# Designing a minibinder against peptide deformylase

The target, peptide deformylase from Shewanella: MPASDIMTIAQSGEAILNRQAQAVISFDPALVQLTENMIATMTAANGVGIAAPQVFSDLAVFIMHSRSNDRYPNAPETSATVVINPRIIAYSDEMELGSEGCLSIAERRVDVLRHKTINVQYQSLSGEVIKQQLSDFVARIFQHEFDHLQGITLLERITMADQTASQAGNQEISTEQNQQNQHTQGAVE

The starting binder, 65 residues long: EPFDERAYKRAGRNYSAAHKEYMRNLGSEDFRRARREFLRALREYQRAFRLKKKKYGDPYADYIF

The predicted pose of the binder on its target:
Amino acid sequence: MPASDIMTIAQSGEAILNRQAQAVISFDPALVQLTENMIATMTAANGVGIAAPQVFSDLAVFIMHSRSNDRYPNAPETSATVVINPRIIAYSDEMELGSEGCLSIAERRVDVLRHKTINVQYQSLSGEVIKQQLSDFVARIFQHEFDHLQGITLLERITMADQTASQAGNQEISTEQNQQNQHTQGAVE
Amino acid sequence: EPFDERAYKRAGRNYSAAHKEYMRNLGSEDFRRARREFLRALREYQRAFRLKKKKYGDPYADYIF
């Protein structure tokens, strides 16, 4: 029996998308219902990920669901994975450009640099701590959704890249902007 | 310009190395040189990536993250 609701997806300009998410403390039935609704919402929109801020929740939760398609038939196939209270513990030096779209940004794709390999830690719905190394496409999904929990969208990634390029012609560099850019630079378009 | 797989991979490695060096040199006397090399590496990698997409298409085009 489906008990899942399709939720409204926040669009760029909504303040929730630029706020830091809050850690999940209570692993309760409301959390389970939220994640079920997020999975249904992501699936109806044909997404490979969705973060709680995109459905107007401030909790540090996202879903990732890598799937192949005709254009990328060798993409890893996984089950939908609930990711709670994520951390990225380590990042590879190696980075990779890839095109990304976002459920919260209509009709725009951005070429984004992401770390090729990451070591992550998160909790499942049971509260079990999971440590994992992710690479390539799945690592890209994780980093995209992790950004949402930090109040960062693809638009912020474009803006950070533009500010870095503009700063090449200027002598002032903000410490905050440099620290925010330490893990990714050069979003295009 | 035709796509060159070896040049693409080299551009990616060059970018990753230049980004690491740029981050290492925040606040150092080498900052301006490191930033200049990083931005050059970024532009070359972006260019190589566009050539890759022209030849093979965009494998991620249908994905919403």
């Amino acid at each position: 029996m489906p008990a899942s609701d399709i939720m409204t997806i926040a669009q760029s300009g909504e303040a929730i998308l630029n706020r830091q998410a809050q850690a999940v403390i209570s692993f309760d039935p409301a959390l389970v219902q939220l994640t079920e609704n997020m999975i249904a919402t992501m699936t109806a929109a044909n997404g490979v990920g969705i973060a709680a801020p995109q459905v107007f929740s401030d909790l540090a939760v996202f879903i990732m669901h890598s799937r192949s398609n005709d254009r990328y038939p060798n993409a890893p196939e996984t089950s939908a994975t609930v990711v709670i209270n994520p951390r990225i513990i380590a990042y590879s030096d190696e980075m990779e450009l890839g095109s990304e779209g976002c459920l919260s940004i209509a009709e725009r794709r951005v070429d984004v640099l992401r770390h090729k390999t990451i070591n992550v830690q998160y909790q499942s719905l049971s509260g079990e701590v999971i440590k994992q190394q992710l690479s390539d496409f799945v690592a890209r999904i994780f980093q995209h959704e992790f950004d949402h929990l930090q109040g960062i969208t693809l638009l912020e990634r474009i803006t950070m890249a533009d500010q870095t390029a503009s700063q090449a012609g200027n002598q002032e560099i903000s410490t905050e902007q440099n620290q925010q850019n330490q893990h990714t630079q050069g979003a295009v378009e | 310009e035709p796509f060159d797989e070896r040049a693409y991979k080299r551009a990616g490695r060059n970018y990753s190395a230049a980004h690491k060096e740029y981050m290492r040199n925040l606040g150092s006397e080498d900052f301006r040189r490191a930033r200049r090399e990083f931005l050059r590496a970024l532009r070359e990698y972006q260019r190589a990536f566009r050539l890759k997409k022209k030849k093979y298409g965009d494998p991620y085009a249908d994905y919403i993250f």

At the site, the binder's two helices lay against a target surface that included M95, L97, D111 and L113. Its tail, residues 58 to 65, reached in among the target's V48, Y72, R109, F137 and H144.

The structures here were modelled and the outcomes computed, so please hear every effect on binding as a prediction. Each trial swapped two binder residues in the best design so far, which we will call the reference.

## Trial 1: Positions 20 and 60

We began with K20->P and Y60->R. K20, in the first helix, formed a salt bridge with the target's D93, while Y60, in the tail, lay against the target's Y72, F137 and R140.

The design ranked far lower, with no reliable placement on the target. Proline could have disrupted the helix, and arginine could have been repelled by the target's R140.

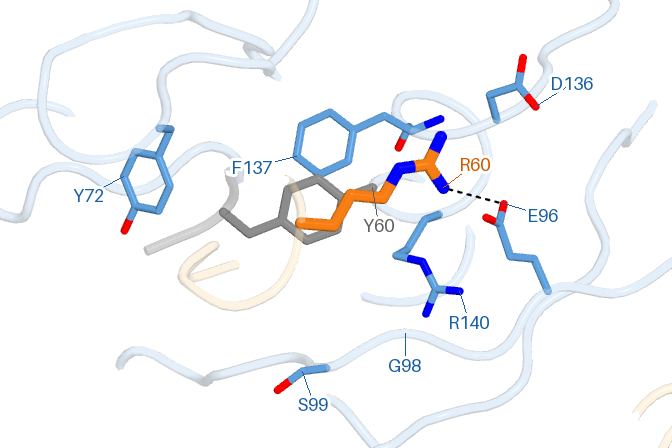
Y60->R near the target's Y72, F137 and R140, with the old side chain gray, the new one orange and target residues blue. Here and below, any dashes link polar atoms that lie close in one sampled model; only those that persist from model to model count as bonds in the text.

## Trial 2: Positions 16 and 31

Next came S16->Y and F31->I. S16, in the first helix, hydrogen-bonded to the backbone of the target's M95; F31, in the second, grazed the target's I173.

The modelled interface deteriorated. Y16 touched the target's D93 and E94 but lacked the hydrogen bond, and the binder's Y15, H19 and K20 lost contacts too. I31 found no lasting partner. The bulky tyrosine may have crowded the first helix away.

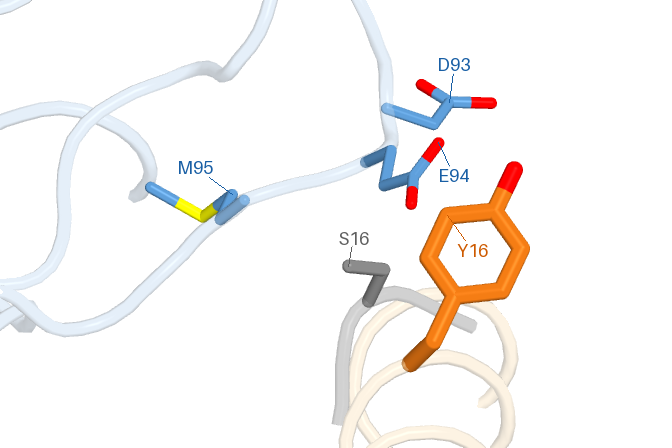
S16->Y beside the target's D93, E94 and M95.

## Trial 3: Positions 45 and 65

What about Y45->L with F65->Y? Y45, in the second helix, touched the target's L97 and L113 and hydrogen-bonded to the L97 backbone. F65 sat among the target's V48, F137, I141 and H144.

This pair was predicted to destabilize the complex severely, and no dependable pose emerged. Leucine's missing hydroxyl, or an extra one in a largely nonpolar pocket, could explain it.

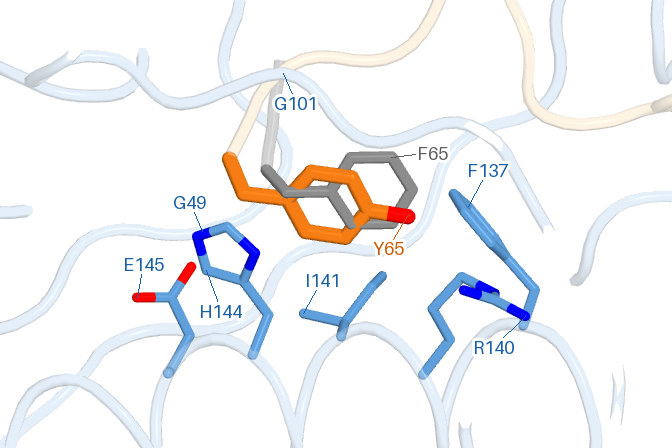
F65->Y among the target's F137, I141, H144 and E145.

## Trial 4: Positions 29 and 31

The swaps were E29->R and F31->D. E29, in the loop between the helices, had no persistent target contact, and F31 only brushed the target's I173.

The design ranked higher and became the reference. Neither new residue engaged the target steadily, although the binder's R35 gained contact with the target's Q167. The contacts offer little explanation, and we cannot credit either swap alone.

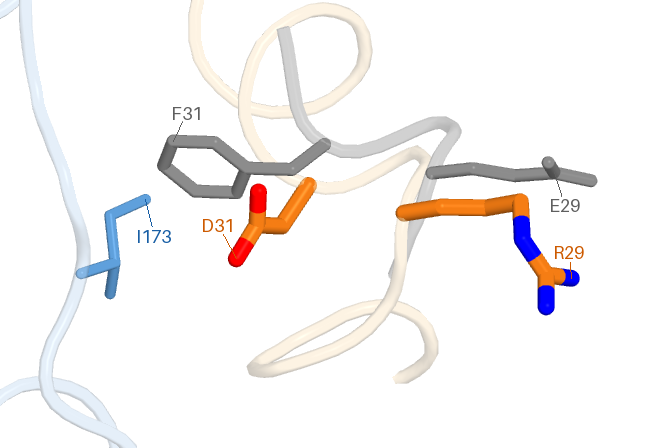
F31->D and E29->R, shown with the target's I173.

## Trial 5: Positions 19 and 45

Now consider H19->F and Y45->F. H19, in the first helix, rested on the target's M95. Y45 touched the target's E96, L97 and L113, with its hydrogen bond to the L97 backbone.

Together they were predicted to destabilize the complex. F45 kept the leucine contacts but had no hydroxyl for that bond, while F19 touched the target's Q182 instead of M95. Either loss may have mattered.

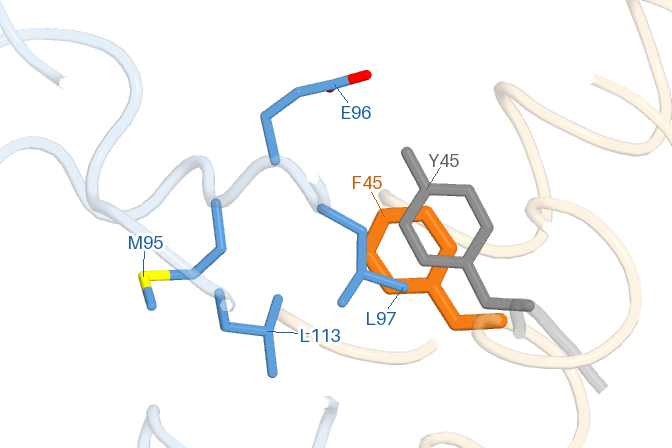
Y45->F beside the target's E96, L97 and L113.

## Trial 6: Positions 27 and 63

Here G27->N accompanied Y63->D. G27, in the connecting loop, had no regular partner. Y63, in the tail, nestled among the target's V48, R67, N69, Y72 and F137 and hydrogen-bonded to the R67 backbone.

The ranking fell steeply, and the binder's position became uncertain. A short, charged aspartate probably could not replace a ring here, though the loop may also have needed glycine's flexibility.

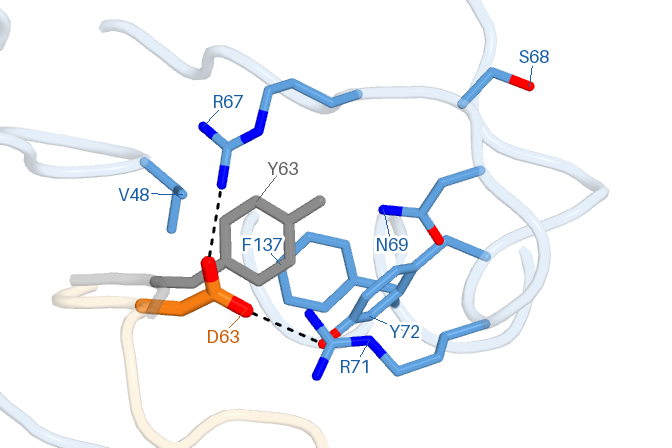
Y63->D among the target's V48, R67, Y72 and F137.

## Trial 7: Positions 20 and 63

The next pair was K20->I and Y63->L. K20 was the salt-bridge partner of the target's D93, and Y63 lay against the target's V48, Y72 and F137.

Far below the reference ranked this design, with no trustworthy pose. Leucine is hydrophobic but lacks a flat aromatic face, and isoleucine cannot form a salt bridge; either could have been costly.

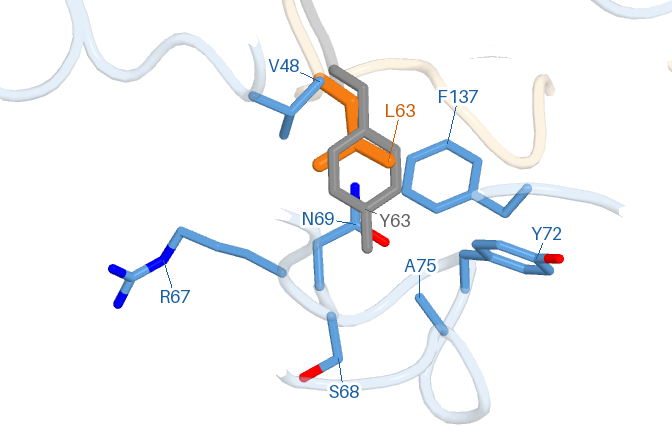
Y63->L near the target's V48, N69, Y72 and F137.

## Trial 8: Positions 32 and 64

Then came R32->L and I64->V. R32, in the second helix, made no sustained target contact. I64, in the tail, touched the target's C102 and L103 and formed a backbone-to-backbone hydrogen bond with its V48.

The ranking was essentially unchanged, so the reference stayed. V64 preserved all those contacts, and L32 remained unengaged. A slightly smaller branched side chain apparently sufficed at 64.

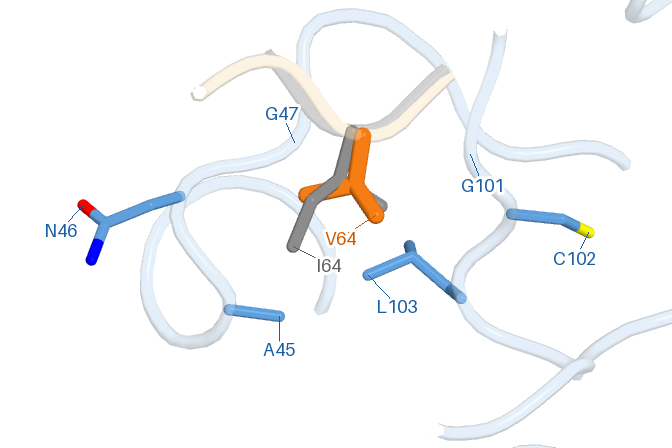
I64->V beside the target's C102 and L103.

## Trial 9: Positions 27 and 49

Take G27->L with F49->Y. G27 had no stable contact, whereas F49, in the second helix, covered the target's L97, G98 and D111.

The modelled interface deteriorated sharply. Y49 kept its neighbours and added a hydrogen bond to the backbone of the target's S99, but the binder's Y45 lost its bond to L97. Perhaps one bond displaced the other, or leucine, still without a partner, strained the loop.

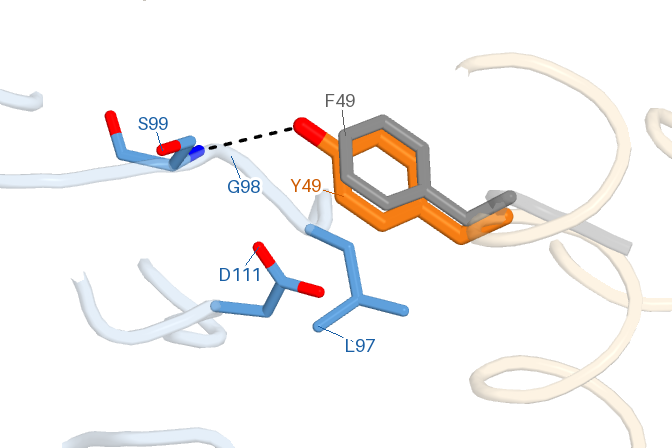
F49->Y beside the target's L97, G98, S99 and D111.

## Trial 10: Positions 35 and 58

Both R35->K and D58->E conserved charge. R35, in the second helix, hydrogen-bonded to the backbone of the target's T164 and Q167. D58, in the tail, bonded to the target's S99 and formed a salt bridge with its R109.

The prediction was a strongly destabilized complex. The binder shifted, and K35 held no steady contact. E58 kept the S99 bond but lost the salt bridge and approached the target's negatively charged D111. Length and shape seemed to matter beyond charge.

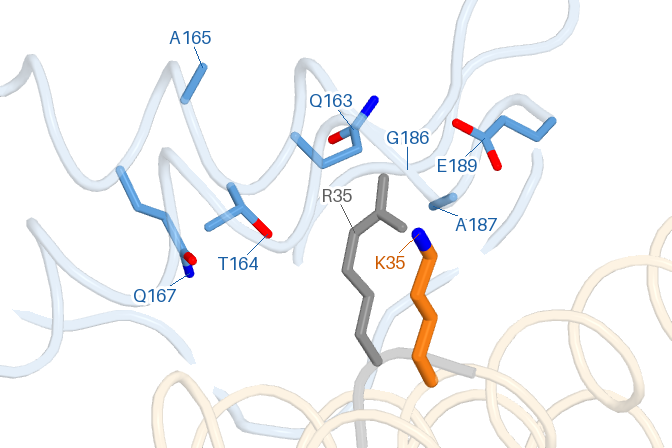
R35->K near the target's T164 and Q167.

## Trial 11: Positions 32 and 45

We turned to R32->N and Y45->E. R32 had no consistent partner, while Y45 lay across the target's E96, L97 and L113.

This design ranked much lower and could not be placed with confidence. A likely reason was glutamate's charge, poorly suited to leucines and an acidic neighbour, although asparagine might also have weakened the helix.

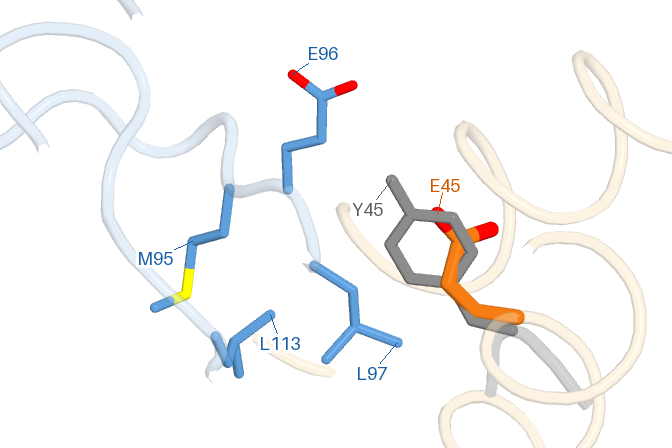
Y45->E near the target's E96, L97 and L113.

## Trial 12: Positions 31 and 65

How would D31->A and F65->L fare? D31 had no lasting target contact. F65 occupied its pocket, with backbone hydrogen bonds to the target's G101 and H144.

The modelled interface deteriorated greatly. L65 touched the same residues but lost the H144 bond, suggesting that leucine seated the tail less well. A31 remained unengaged, but the binder's R35 lost contact with the target's Q167, so position 31 may have contributed indirectly.

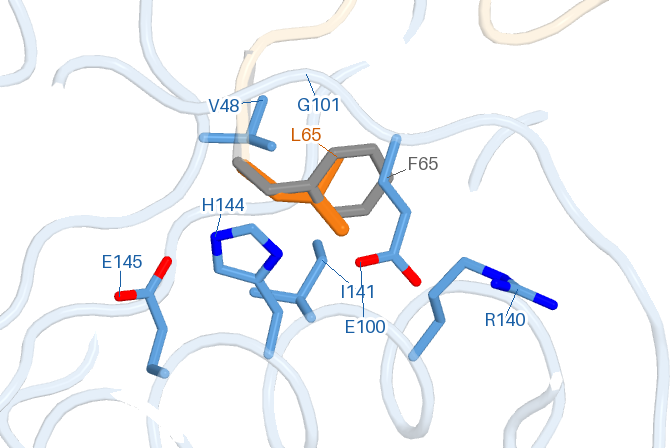
F65->L among the target's V48, G101, I141 and H144.

## Trial 13: Positions 46 and 53

Q46->G and K53->V both lay in the second helix. Q46 touched the target's V188, and K53 formed a salt bridge with the target's D111.

A large destabilization of the complex was predicted. G46 made only glancing contact, the salt bridge vanished, and the binder's Y45 lost its bond to the target's L97. Glycine and valine are also poorer helix formers, which may have compounded the damage.

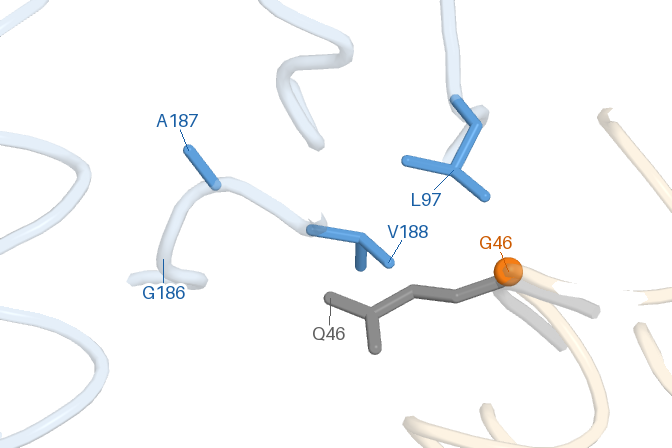
Q46->G near the target's L97 and V188.

## Trial 14: Positions 15 and 63

Next were Y15->N and Y63->F. Y15, in the first helix, touched the target's M95 and L113 and hydrogen-bonded to its Q185 backbone. Y63 sat in its pocket, bonded to the backbone of the target's R67.

The modelled interface improved greatly, making this the new reference. The binder shifted: N15 kept only L113, and the binder's F38 and Q46 reached the target's L113 and L97, respectively. F63 lost the R67 bond but kept its neighbours and added the target's S68. A smaller residue at 15, a ring free of its hydroxyl, or both may have allowed better seating.

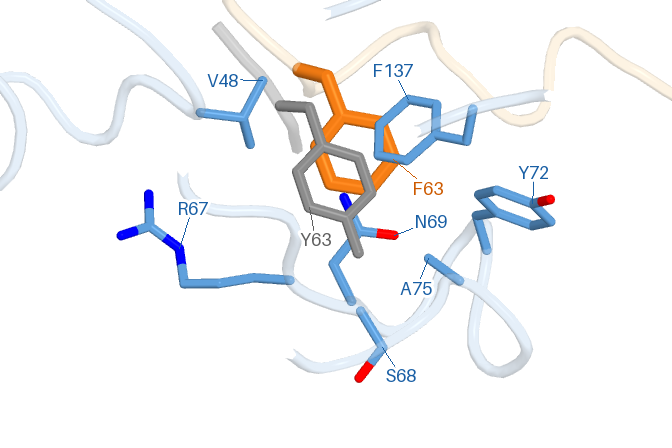
Y63->F among the target's V48, R67, S68, Y72 and F137.

## Trial 15: Positions 61 and 62

A61->D and D62->K changed adjacent tail residues. A61 touched the target's R71 and hydrogen-bonded through its backbone to the target's R109. D62 formed a salt bridge with R71.

The design ranked lower. Both new residues only skimmed the target, and the hydrogen bond and salt bridge were gone. Moving the acid along and putting a positive charge in its place probably suited these arginines poorly.

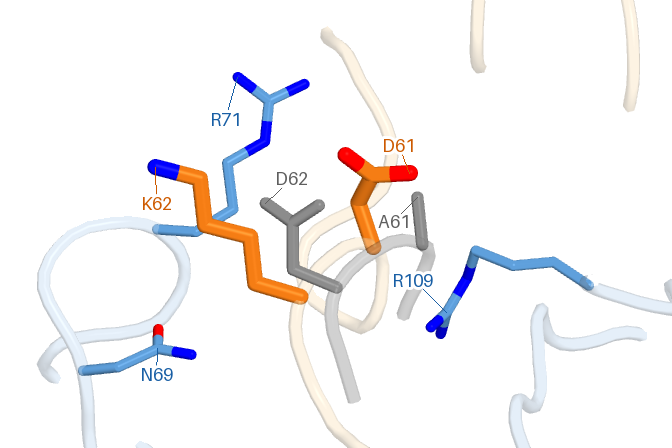
A61->D and D62->K near the target's N69, R71 and R109.

## Trial 16: Positions 38 and 63

Consider F38->M and F63->W. F38, in the second helix, rested on the target's L113, and F63 lay among the target's V48, Y72, F137 and their neighbours.

The swaps were predicted to destabilize the complex. M38 left L113 and merely grazed the target's Q163, while W63 kept most contacts but lost Y72. Tryptophan may have been too large, or methionine a poor substitute for the ring.

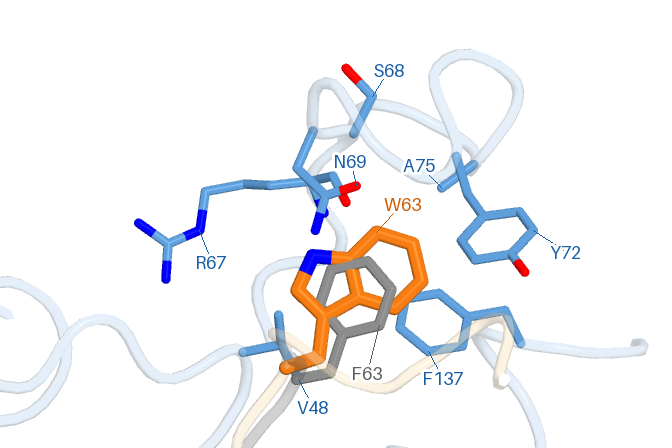
F63->W among the target's V48, N69, Y72 and F137.

## Trial 17: Positions 45 and 63

Y45->H and F63->H each introduced histidine. Y45 spanned the target's E96, L97 and L113, and F63 filled the pocket beside the target's V48 and F137.

The ranking dropped a long way. The binder shifted, and H45 kept only L97, without the hydrogen bond. H63 gained a bond to the target's N69 but lost R67 and S68. These smaller, more polar rings probably covered the surfaces less well.

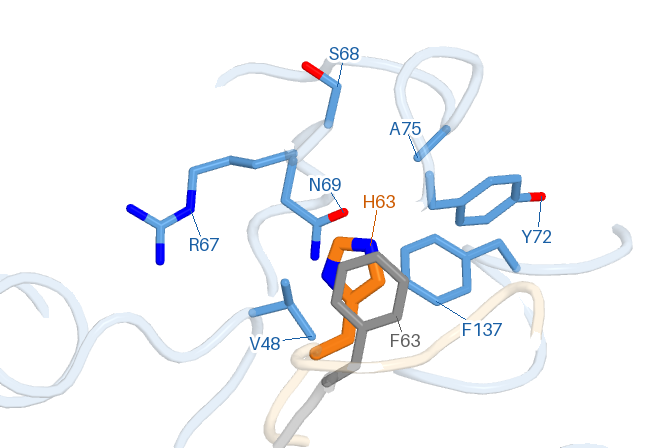
F63->H among the target's V48, N69, Y72 and F137.

## What this target wants

The best design came from trial 14 and carried Y15->N, E29->R, F31->D and Y63->F. It ranked far higher than the start, with a confidently predicted interface.

Its sequence: EPFDERAYKRAGRNNSAAHKEYMRNLGSRDDRRARREFLRALREYQRAFRLKKKKYGDPYADFIF

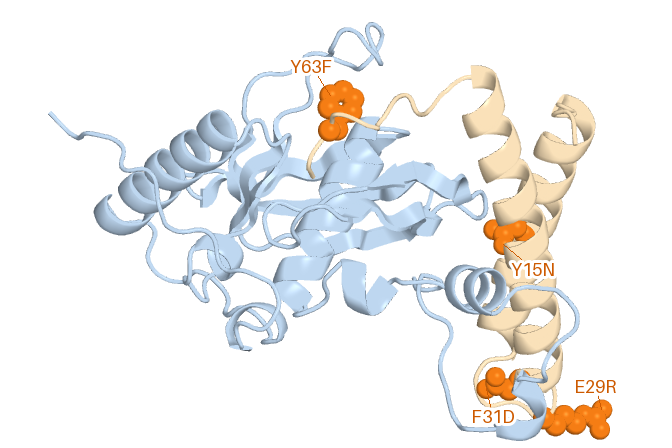
The final complex, with the target pale blue, the binder pale orange and side chains that differ from the start as orange spheres.

So what did the predictions favor, bearing in mind that swaps came in pairs? In the binder's tail, they favored aromatic anchors: Y60, F63 and F65. Position 64 tolerated isoleucine or valine, and the acidic D58 and D62 suited the target's arginine-bearing surface.

Along the binder's helices, they favored Y45, with its hydrogen bond to the target's L97, and F38 and F49 for nonpolar contact. A small polar residue suited 16, and asparagine suited 15, at least alongside F63. K20 and K53 matched the target's D93 and D111.

The predictions argued against making the anchors charged or aliphatic, breaking salt bridges, replacing the binder's G27, or putting proline or glycine into its helices. Nor did they reward every extra hydrogen bond: the fit of the whole binder appeared to matter more.